# Editing a minibinder against tetraacyldisaccharide 4'-kinase

The target is tetraacyldisaccharide 4'-kinase from Actinomycetes, or possibly one domain of it.

Target sequence: MSETAPAGIEFWLRRALRCPVTGGELVDGIGPDGAQRLESPSAGLAYPVREGVPVLLAHEATRL

Starting binder, 92 residues: SDDEEGGLLLQAKEIDDKYEVAAIFIPENEDELDEIMTFAGEIPKEKIDAVLEEVKDEEIEEIFKKDKTRLMRVIKKLGKKVMKALRKAAAS

Here is the predicted structure of the unmutated complex.
């Protein structure tokens, strides 16, 4: 979440973000199309990041 | 601790007659990470009015009326209120 996100809030928020489904930690990743995403190993889901903002909706997620 | 703030990420997408909602409240104080709250669920549109009436916050209201995503700085009391209202609305 480095290119389009607000800098100051993003650092502390990123470390504390959790998967809304499981409460588990989120891991930075790159999808097959090269796009940034947040992965939830505990849920088996990868959430897209759009315009520097994570989209944590299960309907928008893909399976790991 | 009474004046502590945190981040509330609240997202909603309208799908048919419901909103799919994802929300996370994160205390700013790292010593309080056990107070992180999460919500994922679908809420019928008619139940959203009850959520908004309970919370009474203009920025949160606009997520469901205009904007679909907000990352907000809120006090812990408001963050907890939002999360509880969402859970209550989804449980019906």
């Amino acid at each position: 979440m480095s290119e389009t996100a607000p800098a100051g809030i993003e650092f502390w928020l990123r470390r504390a973000l959790r998967c809304p489904v499981t409460g588990g930690e989120l891991v930075d990743g790159i999808g097959p199309d090269g796009a940034q995403r947040l992965e939830s190993p505990s849920a088996g889901l990868a959430y897209p990041v759009r315009e520097g903002v994570p989209v944590l909706l299960a309907h928008e997620a893909t399976r790991l | 601790s009474d004046d502590e703030e945190g981040g509330l990420l609240l997202q909603a997408k309208e799908i048919d007659d419901k909103y799919e909602v994802a929300a996370i409240f994160i205390p700013e104080n790292e010593d309080e990470l056990d107070e992180i709250m999460t919500f994922a669920g679908e809420i019928p549109k008619e139940k959203i009015d009850a959520v908004l009436e309970e919370v009474k916050d203009e920025e949160i209201e606009e997520i469901f009326k205009k904007d679909k995503t907000r990352l907000m700085r809120v006090i812990k009391k408001l963050g907890k209120k939002v999360m509880k209202a969402l859970r209550k609305a989804a449980a019906s």

All structures and outcomes here are computed, not measured, with each effect judged by comparing predicted interfaces.

The site spans two stretches of the target. One runs from helical Ile9, Trp12, Leu13, Arg15 and Ala16 into a loop, Leu17 to Val21. The other runs from a loop, Val53 to Leu57, into helical Ala58, His59 and Glu60. The binder faces them mainly with its strands. Each step edits the incumbent, the best binder so far.

## Step 1

Together, p.Gln11Met, p.Ile15Trp and p.Ala22Leu are predicted to impair binding severely and are discarded. Originally, binder Gln11 hydrogen-bonds to the backbone of target Pro54 and Leu56, Ile15 rests on target His59, and Ala22 fits against target Pro20, Leu56 and Leu57. The variant cannot be placed reliably. Lost hydrogen bonds or added bulk could each be responsible.

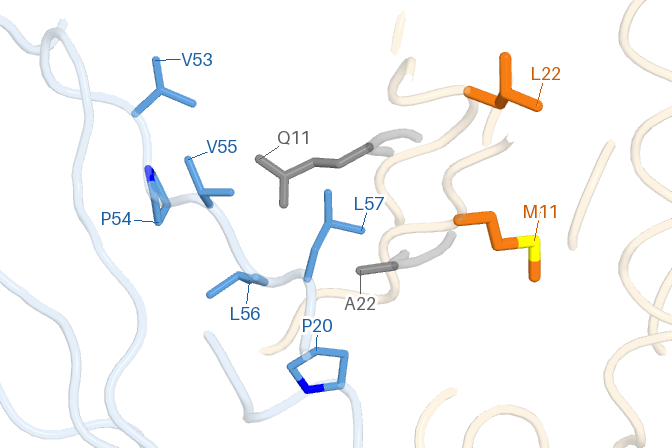
Edits p.Gln11Met and p.Ala22Leu overlaid on the earlier pose, with old side chains gray, new ones orange, and target Pro20 and Val53 to Leu57 blue. In every panel, a dashed line is a polar contact in that particular model; the discussion ignores those that don't recur across predictions.

## Step 2

Alone, p.Gln11Lys is predicted to diminish binding sharply, so the starting design stays. No trustworthy pose emerges. Glutamine's amide can both donate and accept hydrogen bonds, whereas lysine only donates and brings a charge, which probably suits the backbone of target Pro54 and Leu56 poorly.

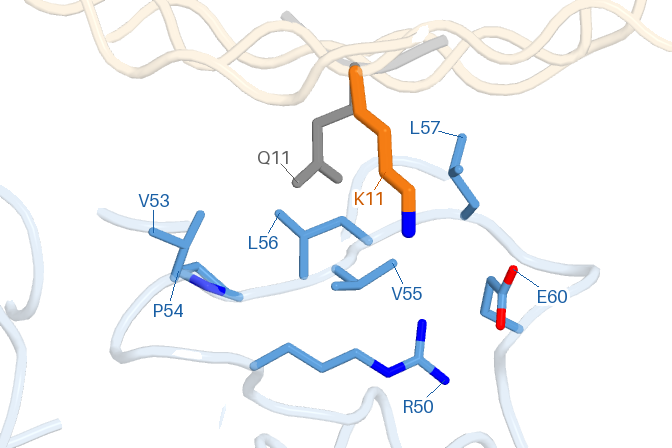
Edit p.Gln11Lys overlaid on the earlier pose, near target Val53 to Leu57.

## Step 3

The edit p.Glu20Pro is predicted to impair binding greatly and is dropped. Binder Glu20 lies against target Leu57 and His59 and hydrogen-bonds to the backbone of target Ala58 and His59. With proline, the binder's placement becomes uncertain. Proline lacks a polar side chain and tends to distort strands, and either could matter.

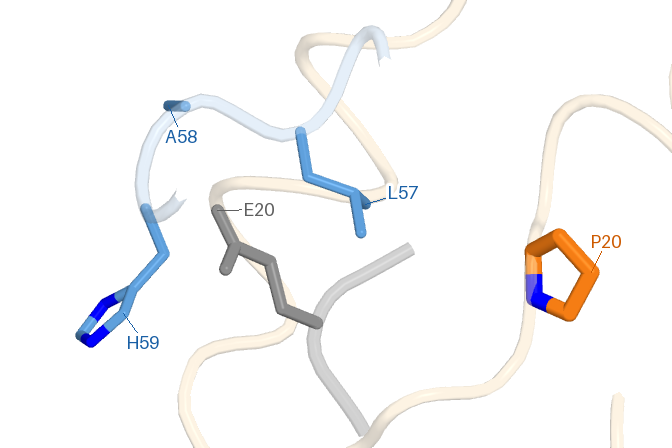
Edit p.Glu20Pro overlaid on the earlier pose, beside target Leu57, Ala58 and His59.

## Step 4

The edit p.Gly7Phe is predicted to boost binding and joins the incumbent. Glycine only grazes target Trp12, while phenylalanine packs against it. Covering that large aromatic surface apparently outweighs a lost contact between binder Ile26 and target Leu17.

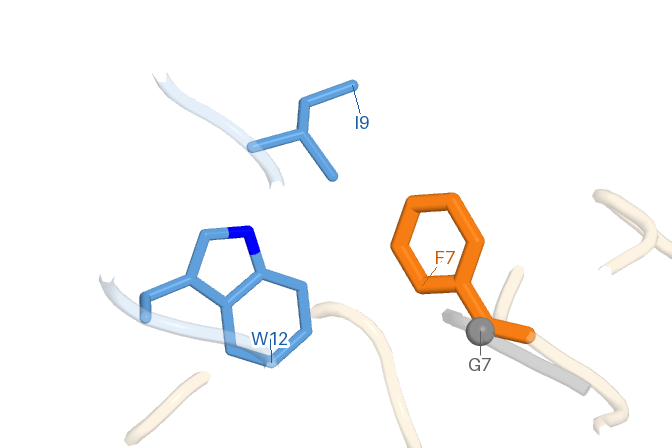
Edit p.Gly7Phe beside target Ile9 and Trp12.

## Step 5

Combining p.Glu20Val, p.Ile26Trp and p.Ala40Val is predicted to diminish binding heavily, and the incumbent stands. Valine cannot reproduce binder Glu20's side-chain hydrogen bonding. The other edits add bulk where binder Ile26 meets target Ala16 and binder Ala40 meets target Pro20 and Val21. The new pose is unreliable, and the effects cannot be separated.

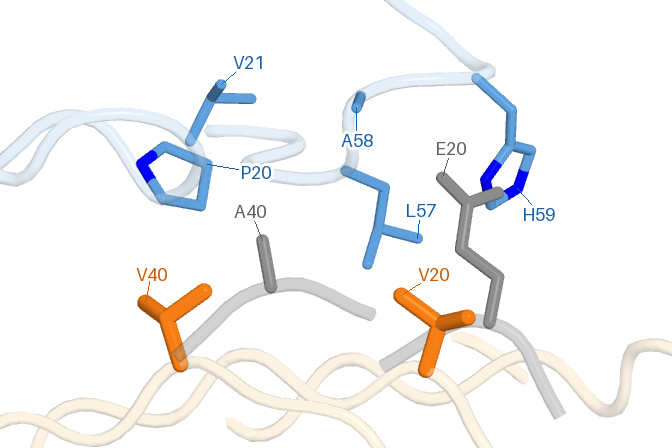
Edits p.Glu20Val and p.Ala40Val with target Pro20, Val21 and Leu57 to His59.

## Step 6

The pair p.Gln11Asn and p.Ile24Asn is predicted to improve binding, and both edits carry forward. Binder Asn11, a shorter amide, keeps the backbone hydrogen bonds to target Pro54 and Leu56 and nestles against target Val55, Leu56 and Leu57. Where Ile24 hardly reached the target, Asn24 contacts target Leu17 and hydrogen-bonds to the backbone of target Arg18.

Binder Leu9 also gains packing on target Leu17, Pro54 and Leu56. The new hydrogen bond and a closer fit are plausible explanations, though neither edit is tested alone.

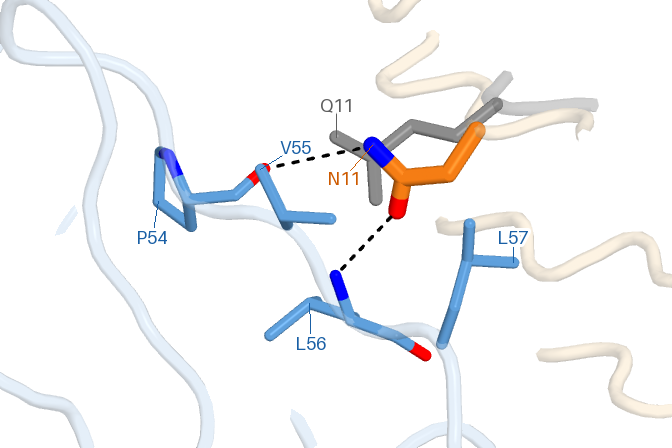
Edit p.Gln11Asn against target Pro54 to Leu57.

## Step 7

Introducing p.Phe7Leu with p.Thr38Phe is predicted to impair binding, so neither is kept. Binder Leu7 retains target Trp12 and Leu13 and adds Glu10, while binder Phe38 reaches target Arg18 as well as Pro20. Binder Arg73 even gains a salt bridge to target Glu10. However, binder Ala22, Ile26 and Glu30 lose their packing on target Pro20, Leu17 and Trp12, respectively. The new contacts may come at the expense of a better existing fit.

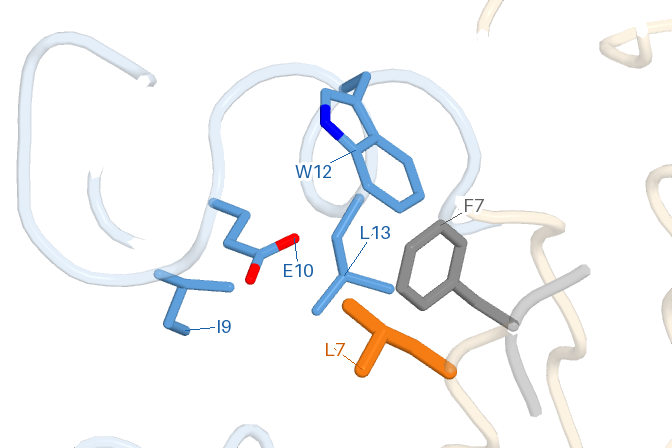
Edit p.Phe7Leu among target Ile9, Glu10, Trp12 and Leu13.

## Step 8

The edit p.Phe39Thr is predicted to diminish binding and is set aside. Either side chain merely brushes target Pro20, but neighbouring binder Thr38 loses its packing there. Phe39 may therefore help indirectly, by holding its strand in position.

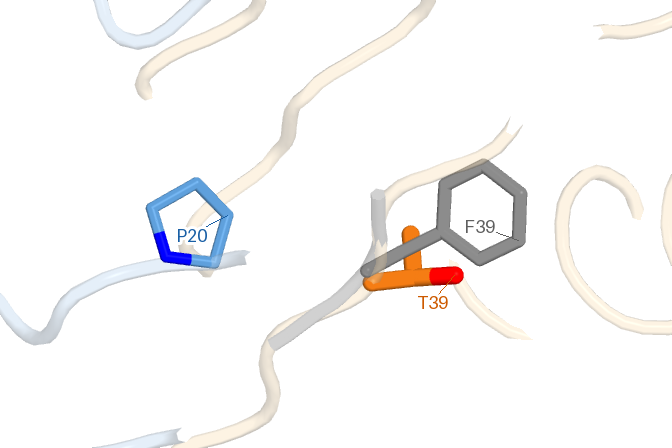
Edit p.Phe39Thr near target Pro20.

## Step 9

The edits p.Lys13Glu and p.Glu14Lys are predicted to leave binding about unchanged, and the incumbent remains. Binder Lys13 only skims target Leu57 and Glu60, and its replacement puts a negative charge near that glutamate. Binder position 14 has no lasting target contact either way. The repulsion may be weak, or offset by the new lysine.

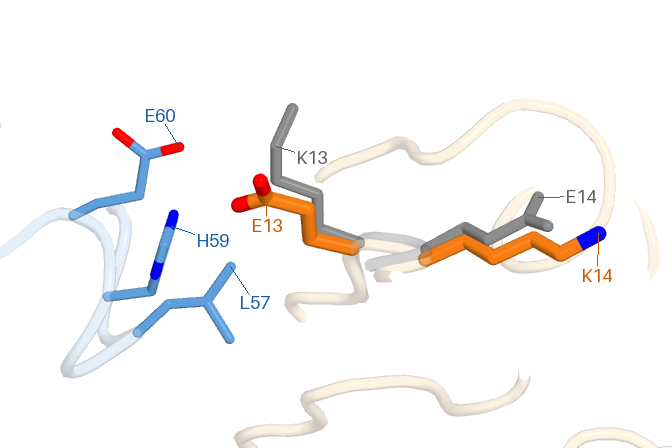
Edits p.Lys13Glu and p.Glu14Lys near target Leu57, His59 and Glu60.

## Step 10

With p.Arg70Lys, predicted binding is essentially the same, and the edit is not adopted. Both side chains are positive and neither engages the target consistently, which fits the neutral result.

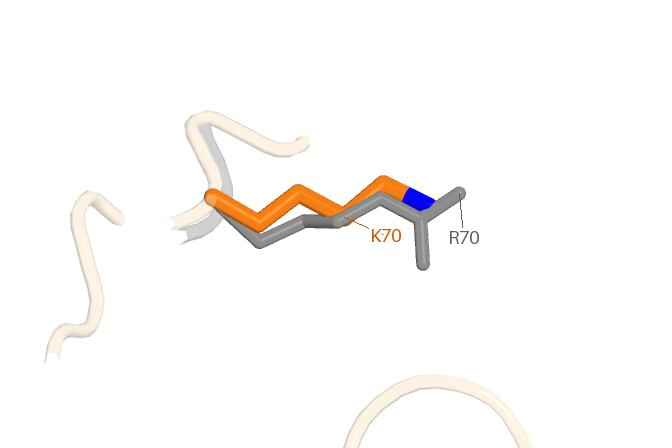
Edit p.Arg70Lys, with no target residue close enough to draw.

## Step 11

Jointly, p.Asn11Gln, p.Glu20His and p.Asn24Asp are predicted to impair binding drastically and are rejected. All three binder positions hydrogen-bond to target backbone in the incumbent, and the variant has no dependable pose. Glutamine made those bonds at position 11 earlier, so suspicion falls more on the others: histidine changes shape and charge, and aspartate lacks asparagine's side-chain donor.

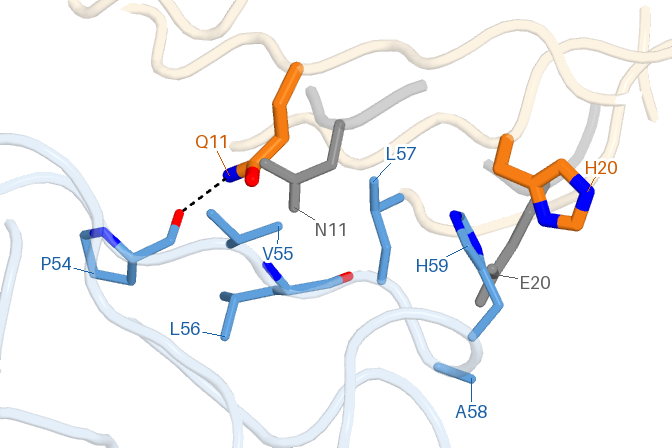
Edits p.Asn11Gln and p.Glu20His along target Pro54 to His59.

## Step 12

Pairing p.Val21Leu with p.Ile26Phe is predicted to diminish binding, leaving the incumbent in place. Binder position 21 stays marginal to target Leu57. Binder Phe26 keeps target Trp12, Leu13 and Ala16 but loses Leu17. Despite gains, including a salt bridge from binder Glu30 to target Arg15, binder Phe7, Leu9 and Asn11 each lose some packing. The larger ring may shift the first strand away from the target.

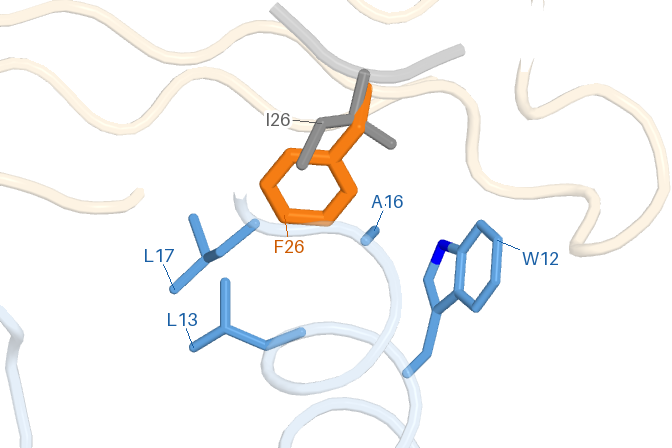
Edit p.Ile26Phe against target Trp12, Leu13, Ala16 and Leu17.

## Step 13

The edits p.Ala22Ile and p.Ile36Arg are predicted to impair binding severely and go no further. Binder Ala22 sits against target Pro20 and Leu56, whereas Ile22 holds no stable contact. Binder Ile36 packs against target Arg18, which Arg36 scarcely reaches. Binder Phe7 and Leu9 lose contacts too. Crowding at position 22 and repulsion between the arginines are both plausible causes.

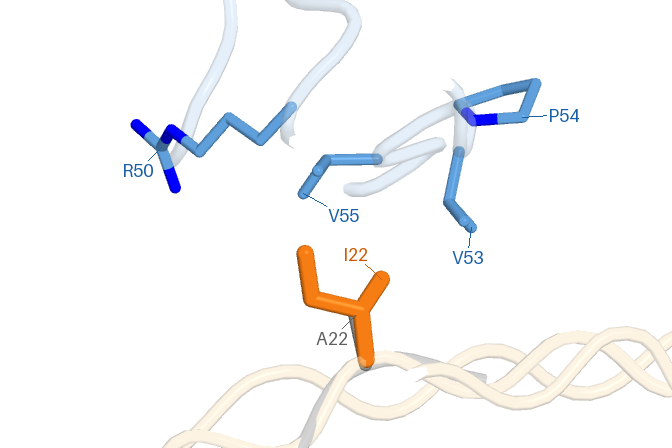
Edit p.Ala22Ile, with the old binder overlaid on the new pose, near target Arg50 and Val53 to Val55.

## Step 14

Together, p.Lys13Glu, p.Glu58Pro and p.Thr69Ser are predicted to boost binding, and all three enter the incumbent. The contacts do not explain why. Binder Glu13 approaches the like-charged target Glu60, Ser69 loosens threonine's contact with target Val53, and Asn11 loses packing on target Leu56. Binder position 58, in a helix, makes no steady target contact before or after.

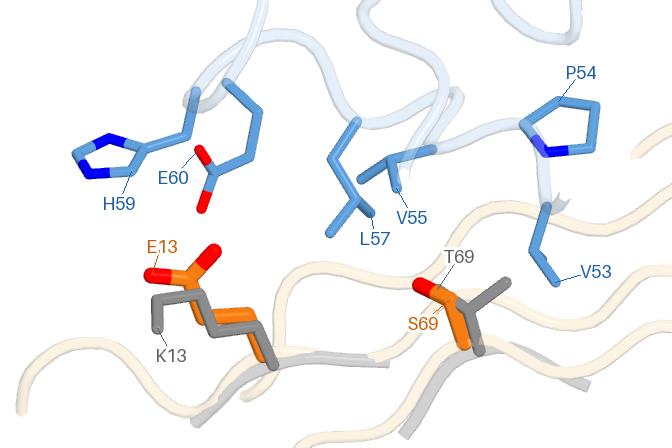
Edits p.Thr69Ser and p.Lys13Glu with target Val53 to Val55, Leu57, His59 and Glu60.

## Step 15

Combining p.Phe7Tyr, p.Glu20His and p.Asn24Ala is predicted to diminish binding greatly, so none is retained. Binder Tyr7 hydrogen-bonds to target Glu10 but gives up target Ile9 and Trp12. Binder His20 still touches target His59, yet both it and Ala24 lack their predecessors' backbone hydrogen bonds. Binder Ala22 and Ile36 also lose packing. New polar contacts seem unable to repay these combined losses.

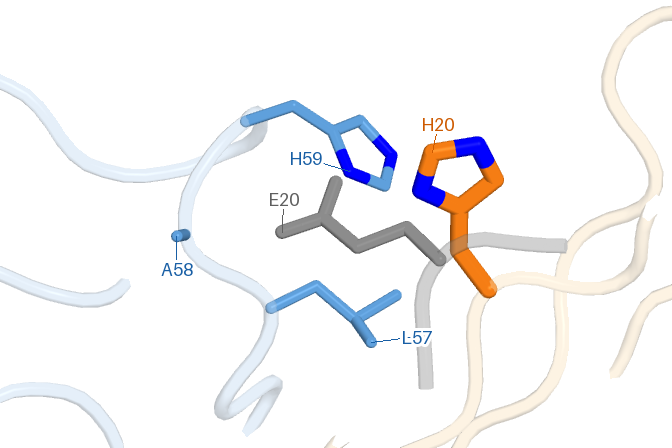
Edit p.Glu20His beside target Leu57, Ala58 and His59.

## Step 16

The pair p.Ala22Phe and p.Phe39Leu is predicted to impair binding and is discarded. Binder Phe22 keeps alanine's contacts with target Pro20 and Leu56, while Leu39 loses a faint touch on target Pro20. Binder Phe7 loses target Leu13, and binder Leu9 loses target Leu17 and Leu56. The new ring may prop the surfaces apart, although replacing Phe39 was also costly in step 8.

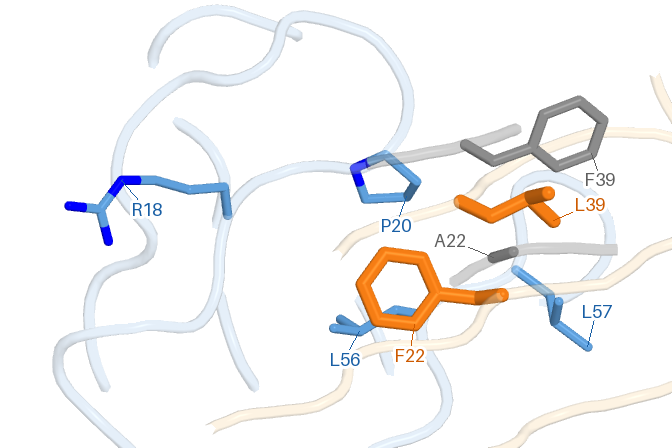
Edits p.Ala22Phe and p.Phe39Leu near target Arg18, Pro20, Leu56 and Leu57.

## What this target wants

The best design comes from step 14 and is predicted to bind far better than the start. It carries p.Gly7Phe, p.Gln11Asn, p.Lys13Glu, p.Ile24Asn, p.Glu58Pro and p.Thr69Ser.

Final binder: SDDEEGFLLLNAEEIDDKYEVAANFIPENEDELDEIMTFAGEIPKEKIDAVLEEVKDPEIEEIFKKDKSRLMRVIKKLGKKVMKALRKAAAS

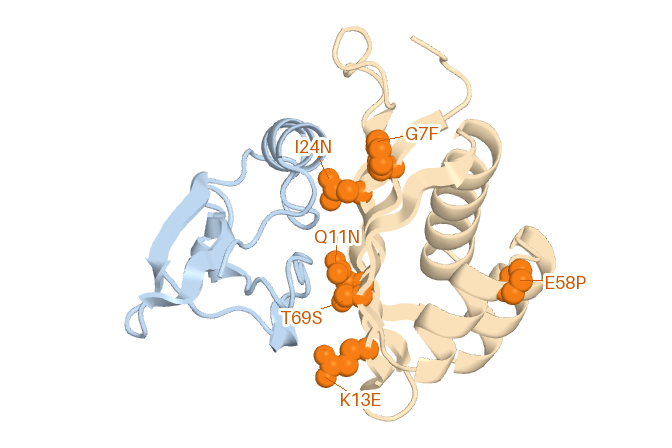
The final complex, with the target pale blue, the binder pale orange and side chains that differ from the start as orange spheres.

The predictions favor polar side chains that hydrogen-bond to the target's backbone: binder Asn11 to target Pro54 and Leu56, Glu20 to target Ala58 and His59, and Asn24 to target Arg18.

Around these, they favor closely fitted hydrophobic packing. Aromatic binder Phe7 covers target Ile9, Trp12 and Leu13. Aliphatic binder Leu9 bridges both target loops, Ile26 lies along the target's Trp12 helix, and Ile36 meets target Ala16 and Arg18. Small binder residues Ala22, Thr38 and Ala40 surround target Pro20, with Phe39 apparently supporting them.

The predictions disfavor lysine at binder position 11, proline at 20 and threonine at 39. Less certainly, because the edits came in groups, they also argue against other replacements of binder Phe7, Glu20 or Asn24, extra bulk at 22 or 26, and arginine at 36.